Mutating a minibinder against an Aerococcus nuclease domain protein

The target was the Phage-Barnase-EndoU-ColicinE5/D-RelE like nuclease 3 domain-containing protein from Aerococcus, or possibly one domain of it.

Target sequence: MKKILKLSKALLSQLGINVATRNVYMSKGLITHLKKRNHHNVLKYVDYVSSFIEDPDYIGNNPKVPNSFECIKILDENILVAVKLDKKGDYFYIASMYEITDAKLHRNIKSGRLKKFDNRKF

Starting binder sequence: NEEEIEELSEELRELMRELLRLQIRQEKRAGRNSKAKRRAKARKKAVEAAQSMFASSEDLEGLERARRLIRRLLRAVREEERAQ

The predicted pose of the binder on its target:
């Protein structure tokens, strides 16, 4: 596991996440996991995961997983980065990364599941 | 003055998006060419610095500095693209 960033208090507050840790880690096995899930088209973004979390276009909670969130970065693809809290609550980790369609992105924005993020406004 | 900051911030957000698109495309295109790869790696550090400068800027002066850096990097990556 490699530490890749520390989440801002503002980001966690916006997401309604109240936990002691703010550190995010990335497993050495992430690339292998993405290949197994047939997510080859986002492998070129793995070195940018920290910047996508620090400056996402949209963020939102994952409704199925407590203390988790998703970041969306809009580039050539719409890239979703899924971030989860470790089972013991000791750290956050990159659970997965994949492309989403424009239709799914727009639906989640319209429903309020994903909201614009602007870290500079606070 | 708040409207000017918001307008410039939206412009920079779009310029940064284009810069990231082009930088990542160039990184992929460089592949195993050692000279192109070294140039791409050096530029990646500058792109990250530009993103940080933009993100931390709270006034027009800071945003204008970030815009100048972003525009310079855009020219560099576009010229690299033409040379490829």
């Amino acid at each position: 596991m490699k530490k890749i960033l520390k989440l801002s208090k503002a980001l966690l507050s916006q997401l309604g996440i109240n936990v002691a840790t703010r550190n995010v880690y990335m497993s050495k096995g992430l690339i292998t996991h993405l290949k197994k899930r047939n997510h080859h088209n986002v492998l070129k973004y793995v070195d940018y995961v920290s910047s996508f979390i620090e400056d996402p276009d949209y963020i939102g909670n994952n409704p199925k997983v407590p203390n988790s969130f998703e970041c969306i970065k809009i580039l050539d693809e719409n890239i979703l980065v899924a971030v989860k809290l470790d089972k013991k609550g000791d750290y956050f980790y990159i659970a997965s990364m994949y492309e989403i369609t424009d239709a799914k992105l727009h639906r989640n924005i319209k429903s309020g599941r994903l909201k614009k993020f602007d870290n500079r406004k606070f | 003055n708040e409207e000017e900051i918001e307008e410039l911030s939206e412009e920079l957000r779009e310029l940064m998006r284009e810069l990231l698109r082009l930088q990542i495309r160039q990184e992929k295109r460089a592949g195993r060419n050692s000279k192109a790869k070294r140039r791409a790696k050096a530029r990646k550090k500058a792109v990250e610095a530009a993103q940080s400068m933009f993100a931390s800027s709270e006034d027009l002066e800071g945003l204008e500095r970030a815009r100048r850096l972003i525009r310079r990097l855009l020219r560099a990556v576009r010229e690299e693209e033409r040379a490829q």

All structures and changes in binding described here were predicted by computer rather than measured.

Round 1 mutated binder arginine 21 to tyrosine and glutamine 51 to tyrosine, and predicted affinity decreased sharply. Arg21, on the first helix, had rested against target Leu75, hydrogen-bonded to its backbone and formed a salt bridge with target Asp76. Gln51, on the second helix, had only grazed the target. The variant could not be placed reliably, and either bulky ring might have been responsible. The starting design remained the baseline, the sequence on which new mutations were made.

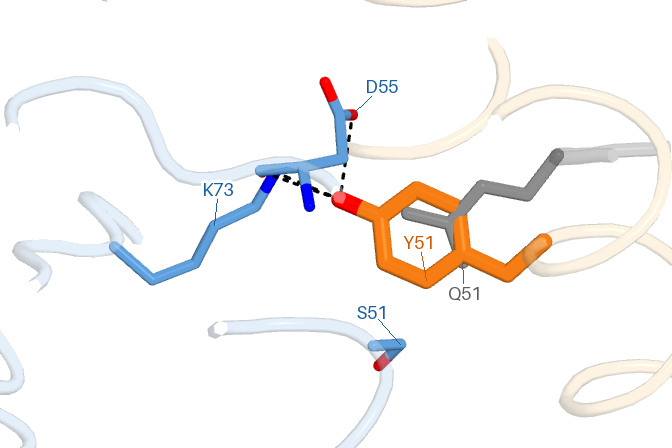
Binder glutamine 51 to tyrosine near target Ser51, Asp55 and Lys73, with the old side chain gray, the new one orange and target residues blue. Here and below, any dashes link polar atoms that lie close in one sampled model; the text follows the consensus of the predictions, so the two can differ.

Round 2 changed binder isoleucine 24 to phenylalanine, which was predicted to be very harmful. Ile24, on the first helix, had nestled against target Lys44, Tyr45 and Tyr48, whereas the variant had no convincing binding mode. Both side chains are hydrophobic, so the likely problem was the size and shape of the rigid ring. Isoleucine stayed.

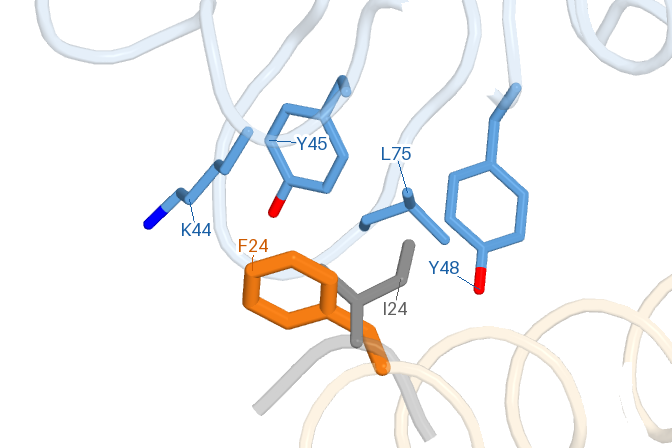
Binder isoleucine 24 to phenylalanine among target Lys44, Tyr45, Tyr48 and Leu75.

In round 3, mutating binder arginine 17 to leucine brought a large decrease in predicted affinity. From the first helix, Arg17 had made a salt bridge with target Asp57 and lain against target Ile74, donating a hydrogen bond to its backbone. Leucine can form neither polar bond, which may explain why no dependable complex emerged. The mutation was discarded.

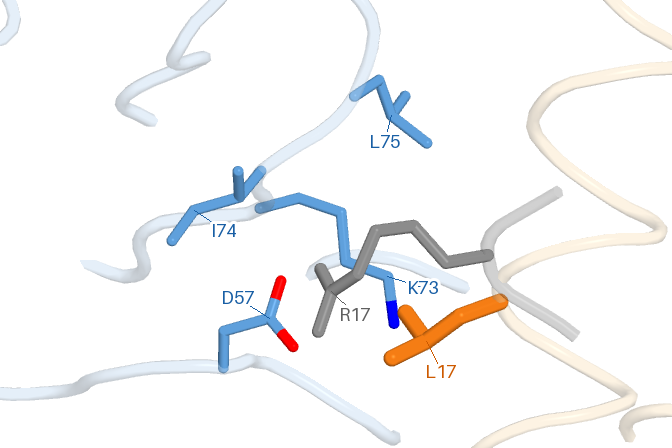
Binder arginine 17 to leucine beside target Asp57, Lys73, Ile74 and Leu75.

Round 4 combined binder arginine 13 to glutamate with glutamine 51 to threonine. The pair was predicted to be very harmful and was dropped. Reversing the charge at position 13 traded a salt bridge with target Asp118 for one with target Lys116, while Thr51 settled against target Ser51. The second helix gained contacts, but binder Arg17 lost its backbone hydrogen bond to target Ile74, and binder Arg25 its salt bridge with target Asp76. Those losses along the first helix may have outweighed the gains.

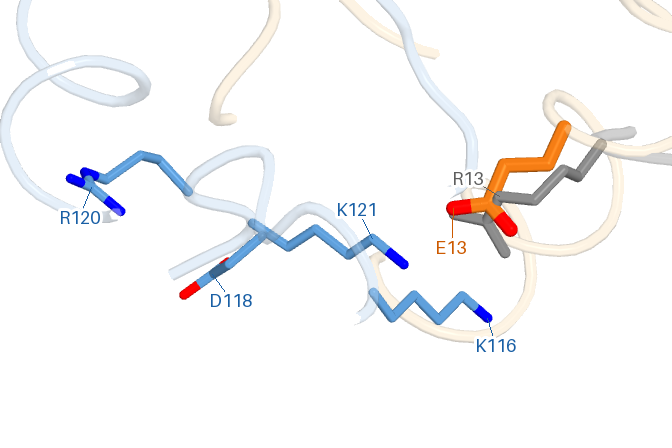
Binder arginine 13 to glutamate near target Lys116, Asp118, Arg120 and Lys121.

Round 5 took binder arginine 17 to lysine, and predicted affinity stayed about the same. Lys17 preserved the salt bridge with target Asp57 and leaned on target Leu75. The hydrogen bond to the target's Ile74 backbone passed to binder Arg21, which gave up its own polar bonds to target Leu75 and Asp76. Unlike leucine, lysine still offered Asp57 a polar partner, probably the reason it was tolerated. The baseline kept arginine.

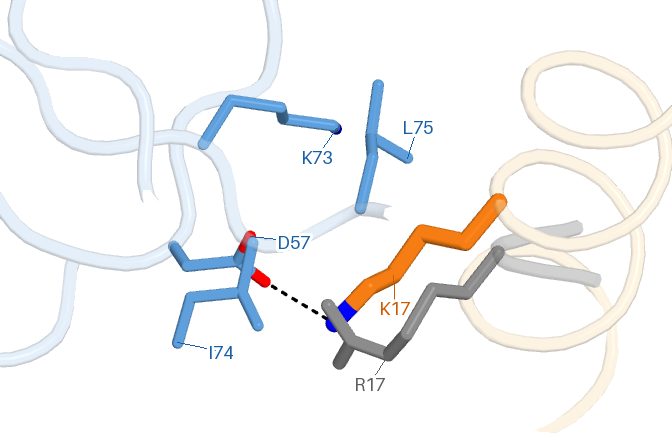
Binder arginine 17 to lysine beside target Asp57, Lys73, Ile74 and Leu75.

Round 6 mutated binder arginine 21 to isoleucine, isoleucine 24 to lysine and alanine 55 to proline. Predicted affinity decreased greatly, and none was retained. With no trustworthy structure, several causes were plausible. Ile21 could not reproduce arginine's polar bonds to target Leu75 and Asp76, Lys24 brought positive charge toward target Lys44, and proline, which lacks a backbone amide hydrogen, could have distorted the second helix.

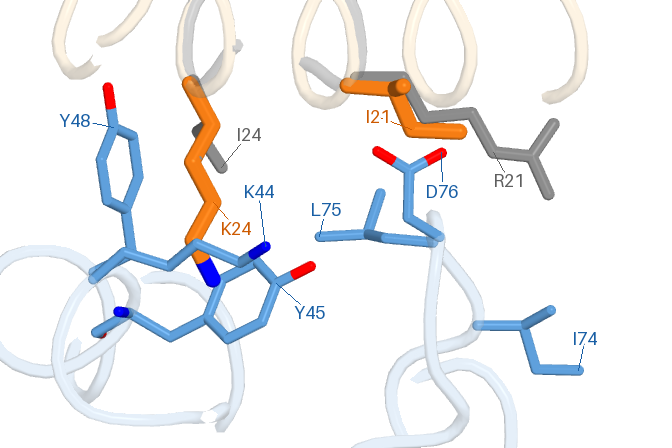
Binder isoleucine 24 to lysine and arginine 21 to isoleucine, overlaid on the earlier design's pose, with target Lys44, Tyr45, Tyr48, Leu75 and Asp76.

Round 7 changed binder lysine 28 to glutamine, and predicted affinity increased. Lys28, on the first helix, had made no lasting contact with the target, whereas Gln28 rested against target Lys44. Two lysines repel each other, so removing the binder's positive charge probably let this position approach the surface. This variant became the baseline.

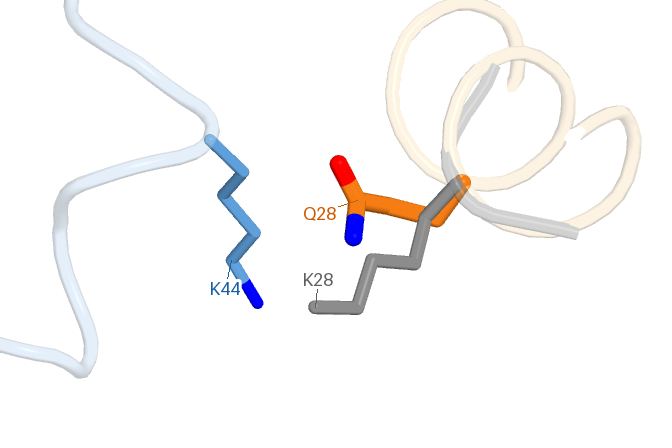
Binder lysine 28 to glutamine next to target Lys44.

Round 8 paired binder isoleucine 24 to phenylalanine with glutamine 28 to methionine, a combination predicted to be very harmful. Both original residues had touched target Lys44, with Ile24 also meeting target Tyr45 and Tyr48, but the variant found no reliable position. Phenylalanine was the likelier cause given round 2, although the effect of methionine could not be separated. Both were set aside.

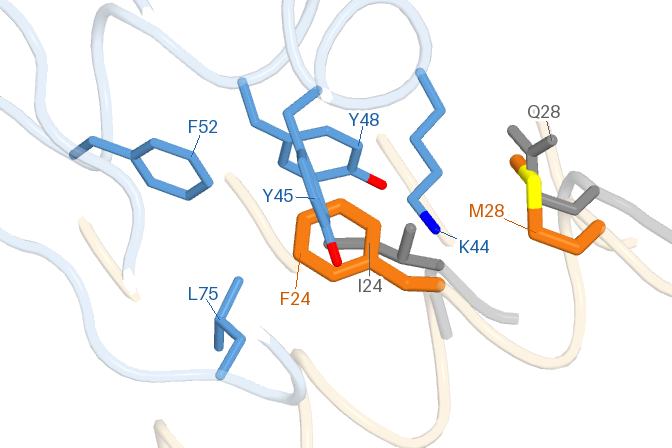
Binder isoleucine 24 to phenylalanine and glutamine 28 to methionine, with target Lys44, Tyr45, Tyr48, Phe52 and Leu75.

In round 9, binder arginine 17 to asparagine and isoleucine 24 to valine were together predicted to be harmless. Asn17 replaced the salt bridge with hydrogen bonds to target Asp57 and Lys73, and binder Arg21 shifted as it had in round 5. Val24 touched the same target residues as isoleucine. Position 17 therefore seemed to need suitable polar bonds more than a full charge, and position 24 a compact, branched hydrophobic group. The baseline did not change.

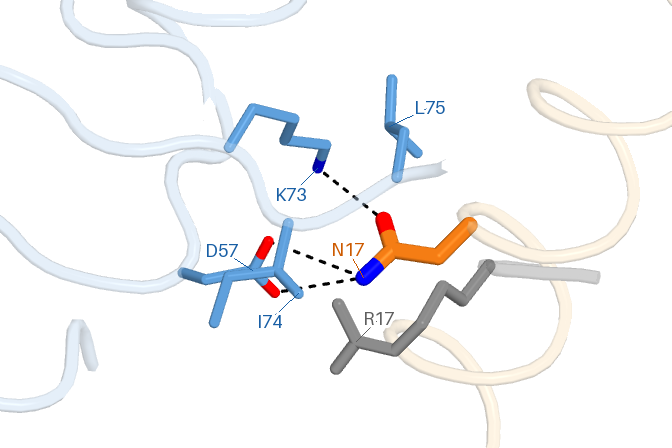
Binder arginine 17 to asparagine beside target Asp57, Lys73, Ile74 and Leu75.

Round 10 mutated binder glutamate 6 to glutamine and serine 9 to arginine, with little effect on predicted affinity. Early in the first helix, Glu6 had formed a salt bridge with target Lys121, and Ser9 a hydrogen bond with target Arg120. Their replacements only brushed the surface. Either those bonds mattered little, or new contacts compensated, such as a salt bridge from binder Lys44 to target Asp47. Neither mutation was kept.

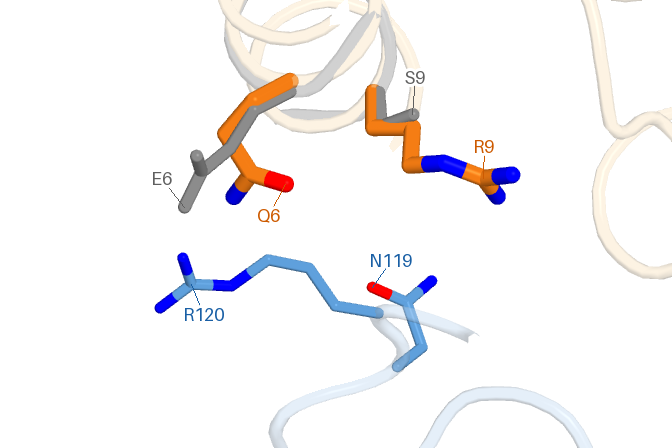
Binder glutamate 6 to glutamine and serine 9 to arginine near target Asn119 and Arg120, with the old binder overlaid on the new pose.

Round 11 changed binder glutamate 6 to arginine and glutamine 28 to aspartate, which was predicted to be helpful. Position 6 exchanged its salt bridge with target Lys121 for contact with target Phe122, an aromatic residue of the kind arginine often favors. Asp28 stayed against target Lys44 and added a salt bridge to it. On the second helix, binder Lys44 paired with target Asp47, and binder Gln51 and Ser52 hydrogen-bonded to target Glu54. Neither mutation could be credited alone, and both entered the baseline.

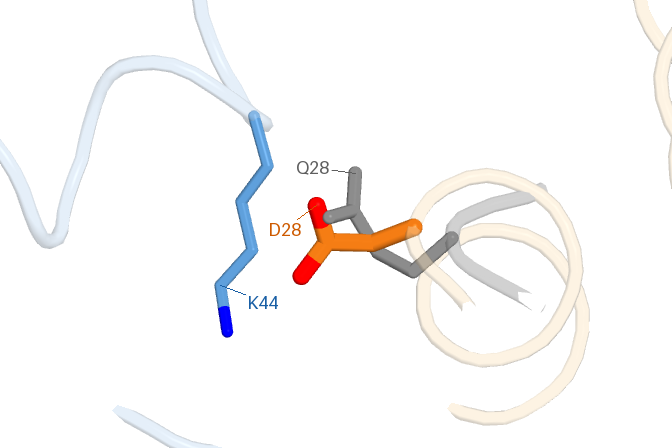
Binder glutamine 28 to aspartate next to target Lys44.

Round 12 introduced binder arginine 6 to methionine, arginine 17 to glutamine and isoleucine 24 to tryptophan. A steep decrease in predicted affinity followed, and all were discarded. The arginines had engaged target Phe122 and Asp57, but the new complex was too uncertain to show what replaced those contacts. Tryptophan was a natural suspect, being even larger than the phenylalanine already tried against target Tyr45 and Tyr48.

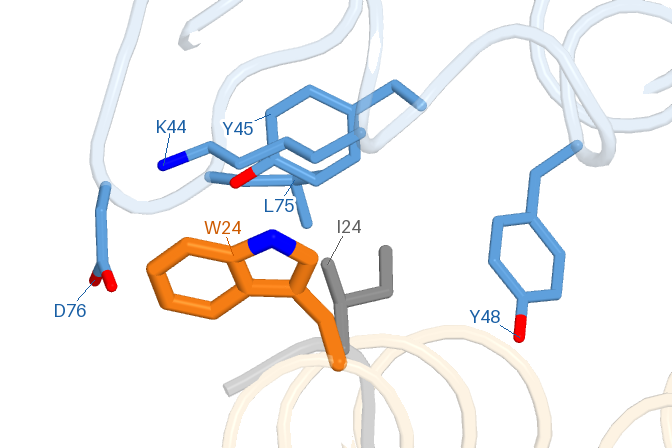
Binder isoleucine 24 to tryptophan among target Lys44, Tyr45, Tyr48, Leu75 and Asp76.

Round 13 mutated binder aspartate 28 to glutamine and glutamine 51 to serine, leaving predicted affinity roughly level. Gln28 still touched target Lys44, without the salt bridge. The shorter binder Ser51 lost the hydrogen bond to target Glu54 and scarcely reached target Ser51 and Asp55. Neither lost bond appeared essential, and the baseline stood.

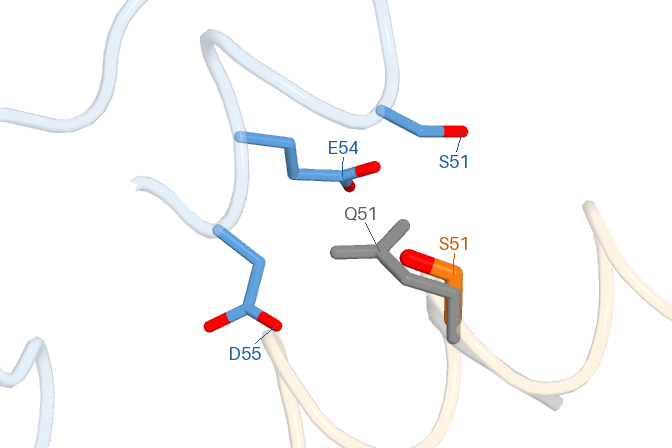
Binder glutamine 51 to serine facing target Ser51, Glu54 and Asp55.

In round 14, the binder mutations were arginine 6 to alanine, glutamate 27 to asparagine and lysine 44 to asparagine. They were predicted to be very harmful and were not adopted. Ala6 no longer reached target Phe122, and Asn44 lost hold of target Asp47 and Tyr48. Asn27 still hydrogen-bonded to Tyr48 but no longer lay against it, and binder Leu20 also lost contact with it. Uncovering this tyrosine from several sides was a plausible cause, though no single mutation could be blamed.

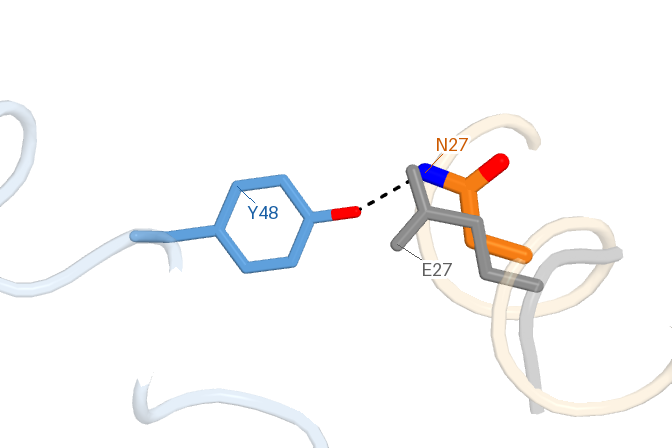
Binder glutamate 27 to asparagine beside target Tyr48.

Round 15 changed binder lysine 44 to arginine, glutamate 48 to leucine and glutamine 51 to serine, all on the second helix. Predicted affinity increased. Arg44 preserved lysine's contacts with target Asp47 and Tyr48, while Leu48 pressed against Tyr48, which glutamate had only skimmed. Binder Ser51 hydrogen-bonded to target Ser51 instead of target Glu54, and binder Gln23 also engaged Tyr48. Fuller, more hydrophobic cover of the ring may have driven the gain, although leucine was never tested alone. All three joined the baseline.

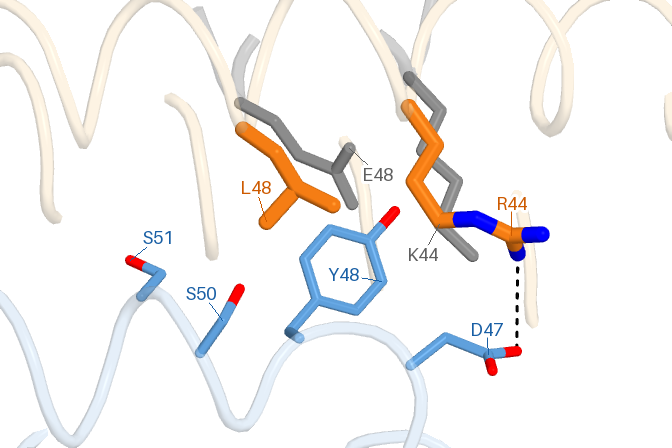
Binder lysine 44 to arginine and glutamate 48 to leucine, with target Asp47, Tyr48, Ser50 and Ser51.

Round 16 tested binder arginine 21 to lysine with aspartate 28 to glutamate, and the pair was predicted to be harmless. Lys21 stayed against target Leu75 but lost the backbone hydrogen bond and the salt bridge to target Asp76. Glu28 formed a salt bridge with target Lys44, which Asp28 no longer made in this baseline. The changes may have offset each other or simply been small, and neither was carried forward.

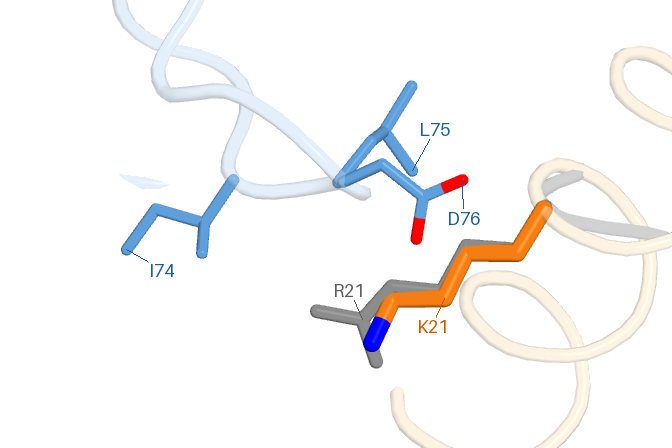
Binder arginine 21 to lysine near target Ile74, Leu75 and Asp76.

Round 17 took binder serine 51 to alanine, and predicted affinity hardly moved. Removing the hydroxyl ended the hydrogen bond to target Ser51 and left only a glancing contact. That bond evidently added little, as is common for polar groups that can bond to water instead. Serine remained in the baseline.

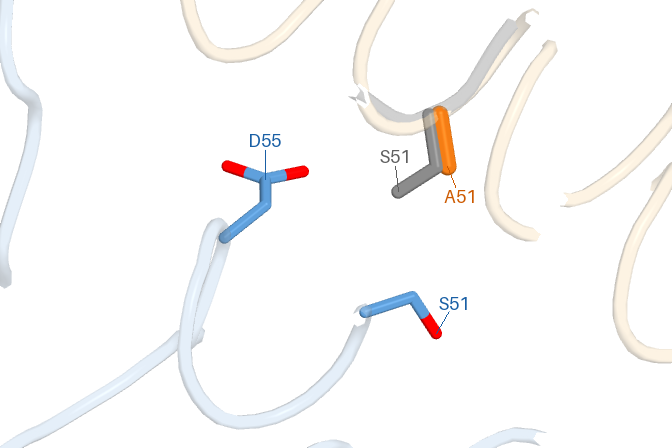
Binder serine 51 to alanine facing target Ser51 and Asp55.

In round 18, binder leucine 20 to isoleucine and arginine 44 to methionine left predicted affinity essentially unchanged. Like leucine, Ile20 touched target Tyr48 and Leu75. Met44 lost the salt bridge but still lay along target Asp47 and Tyr48. Set beside the asparagine of round 14, this suggested that reach mattered more than charge at binder position 44. The baseline was retained.

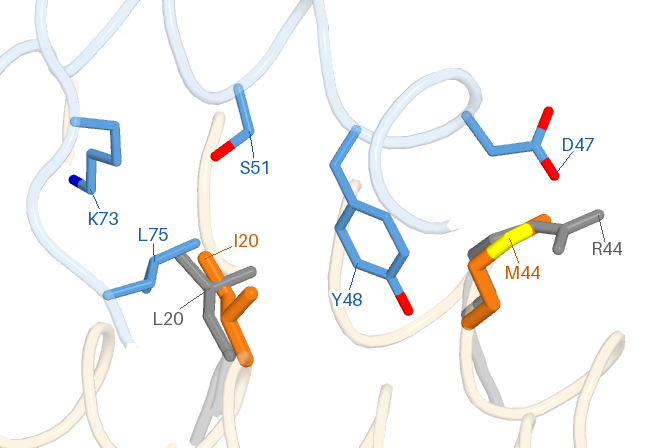
Binder leucine 20 to isoleucine and arginine 44 to methionine, with target Asp47, Tyr48, Ser51, Lys73 and Leu75.

Round 19 mutated binder arginine 25 to histidine and aspartate 28 to glutamate, which was predicted to be neutral. His25 lost arginine's salt bridge with target Asp76 and made no stable contact, while Glu28 again paired with target Lys44. The bridge from position 25 seemed dispensable, at least in this combination. Neither mutation was adopted.

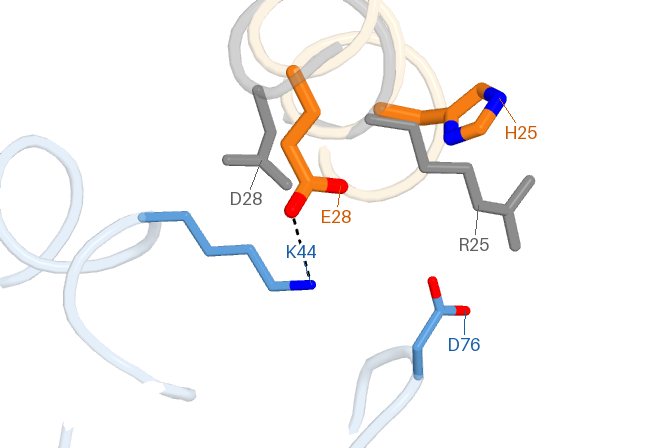
Binder aspartate 28 to glutamate and arginine 25 to histidine, with target Lys44 and Asp76.

The best design overall was the baseline from round 15, with a confidently modelled interface and a large increase in predicted affinity over the start. Its net mutations were glutamate 6 to arginine, lysine 28 to aspartate, lysine 44 to arginine, glutamate 48 to leucine and glutamine 51 to serine.

Final binder sequence: NEEEIRELSEELRELMRELLRLQIRQEDRAGRNSKAKRRAKARRKAVLAASSMFASSEDLEGLERARRLIRRLLRAVREEERAQ

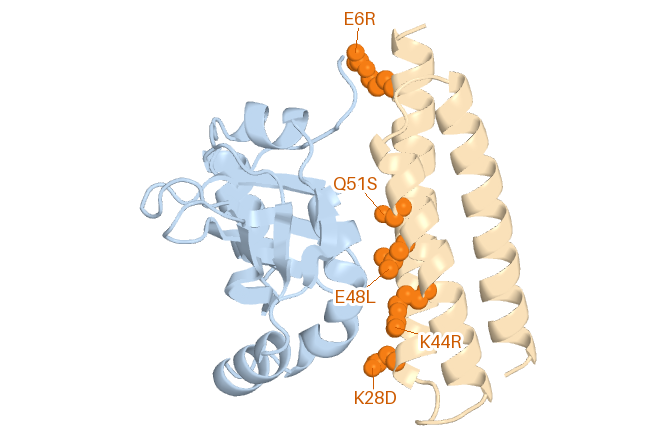
The final complex, with the target pale blue, the binder pale orange and side chains that differ from the start as orange spheres.

The predictions favored a binder that closely surrounded target Tyr48. That meant branched hydrophobic residues at binder positions 20 and 24, with isoleucine or valine at 24, and a long side chain such as arginine, lysine or methionine at 44. Binder Gln23, Glu27 and Leu48 completed the cover in the best design.

Around target Asp57 and Ile74 to Asp76, the predictions favored a hydrogen-bond donor at binder position 17, where arginine, lysine and asparagine all served, and arginine or lysine at 21. Opposite target Lys44, binder position 28 did better with glutamine or an acidic residue than with lysine. Binder Arg6 accompanied a gain, while positions 9, 25 and 51 appeared more forgiving.

The clearest things to avoid, according to the predictions, were an aromatic ring at binder position 24 and leucine at 17. Reversing the charge of binder Arg13, placing tyrosine or isoleucine at 21, and shortening the side chains around target Tyr48 also looked risky, although each was tested only alongside other mutations.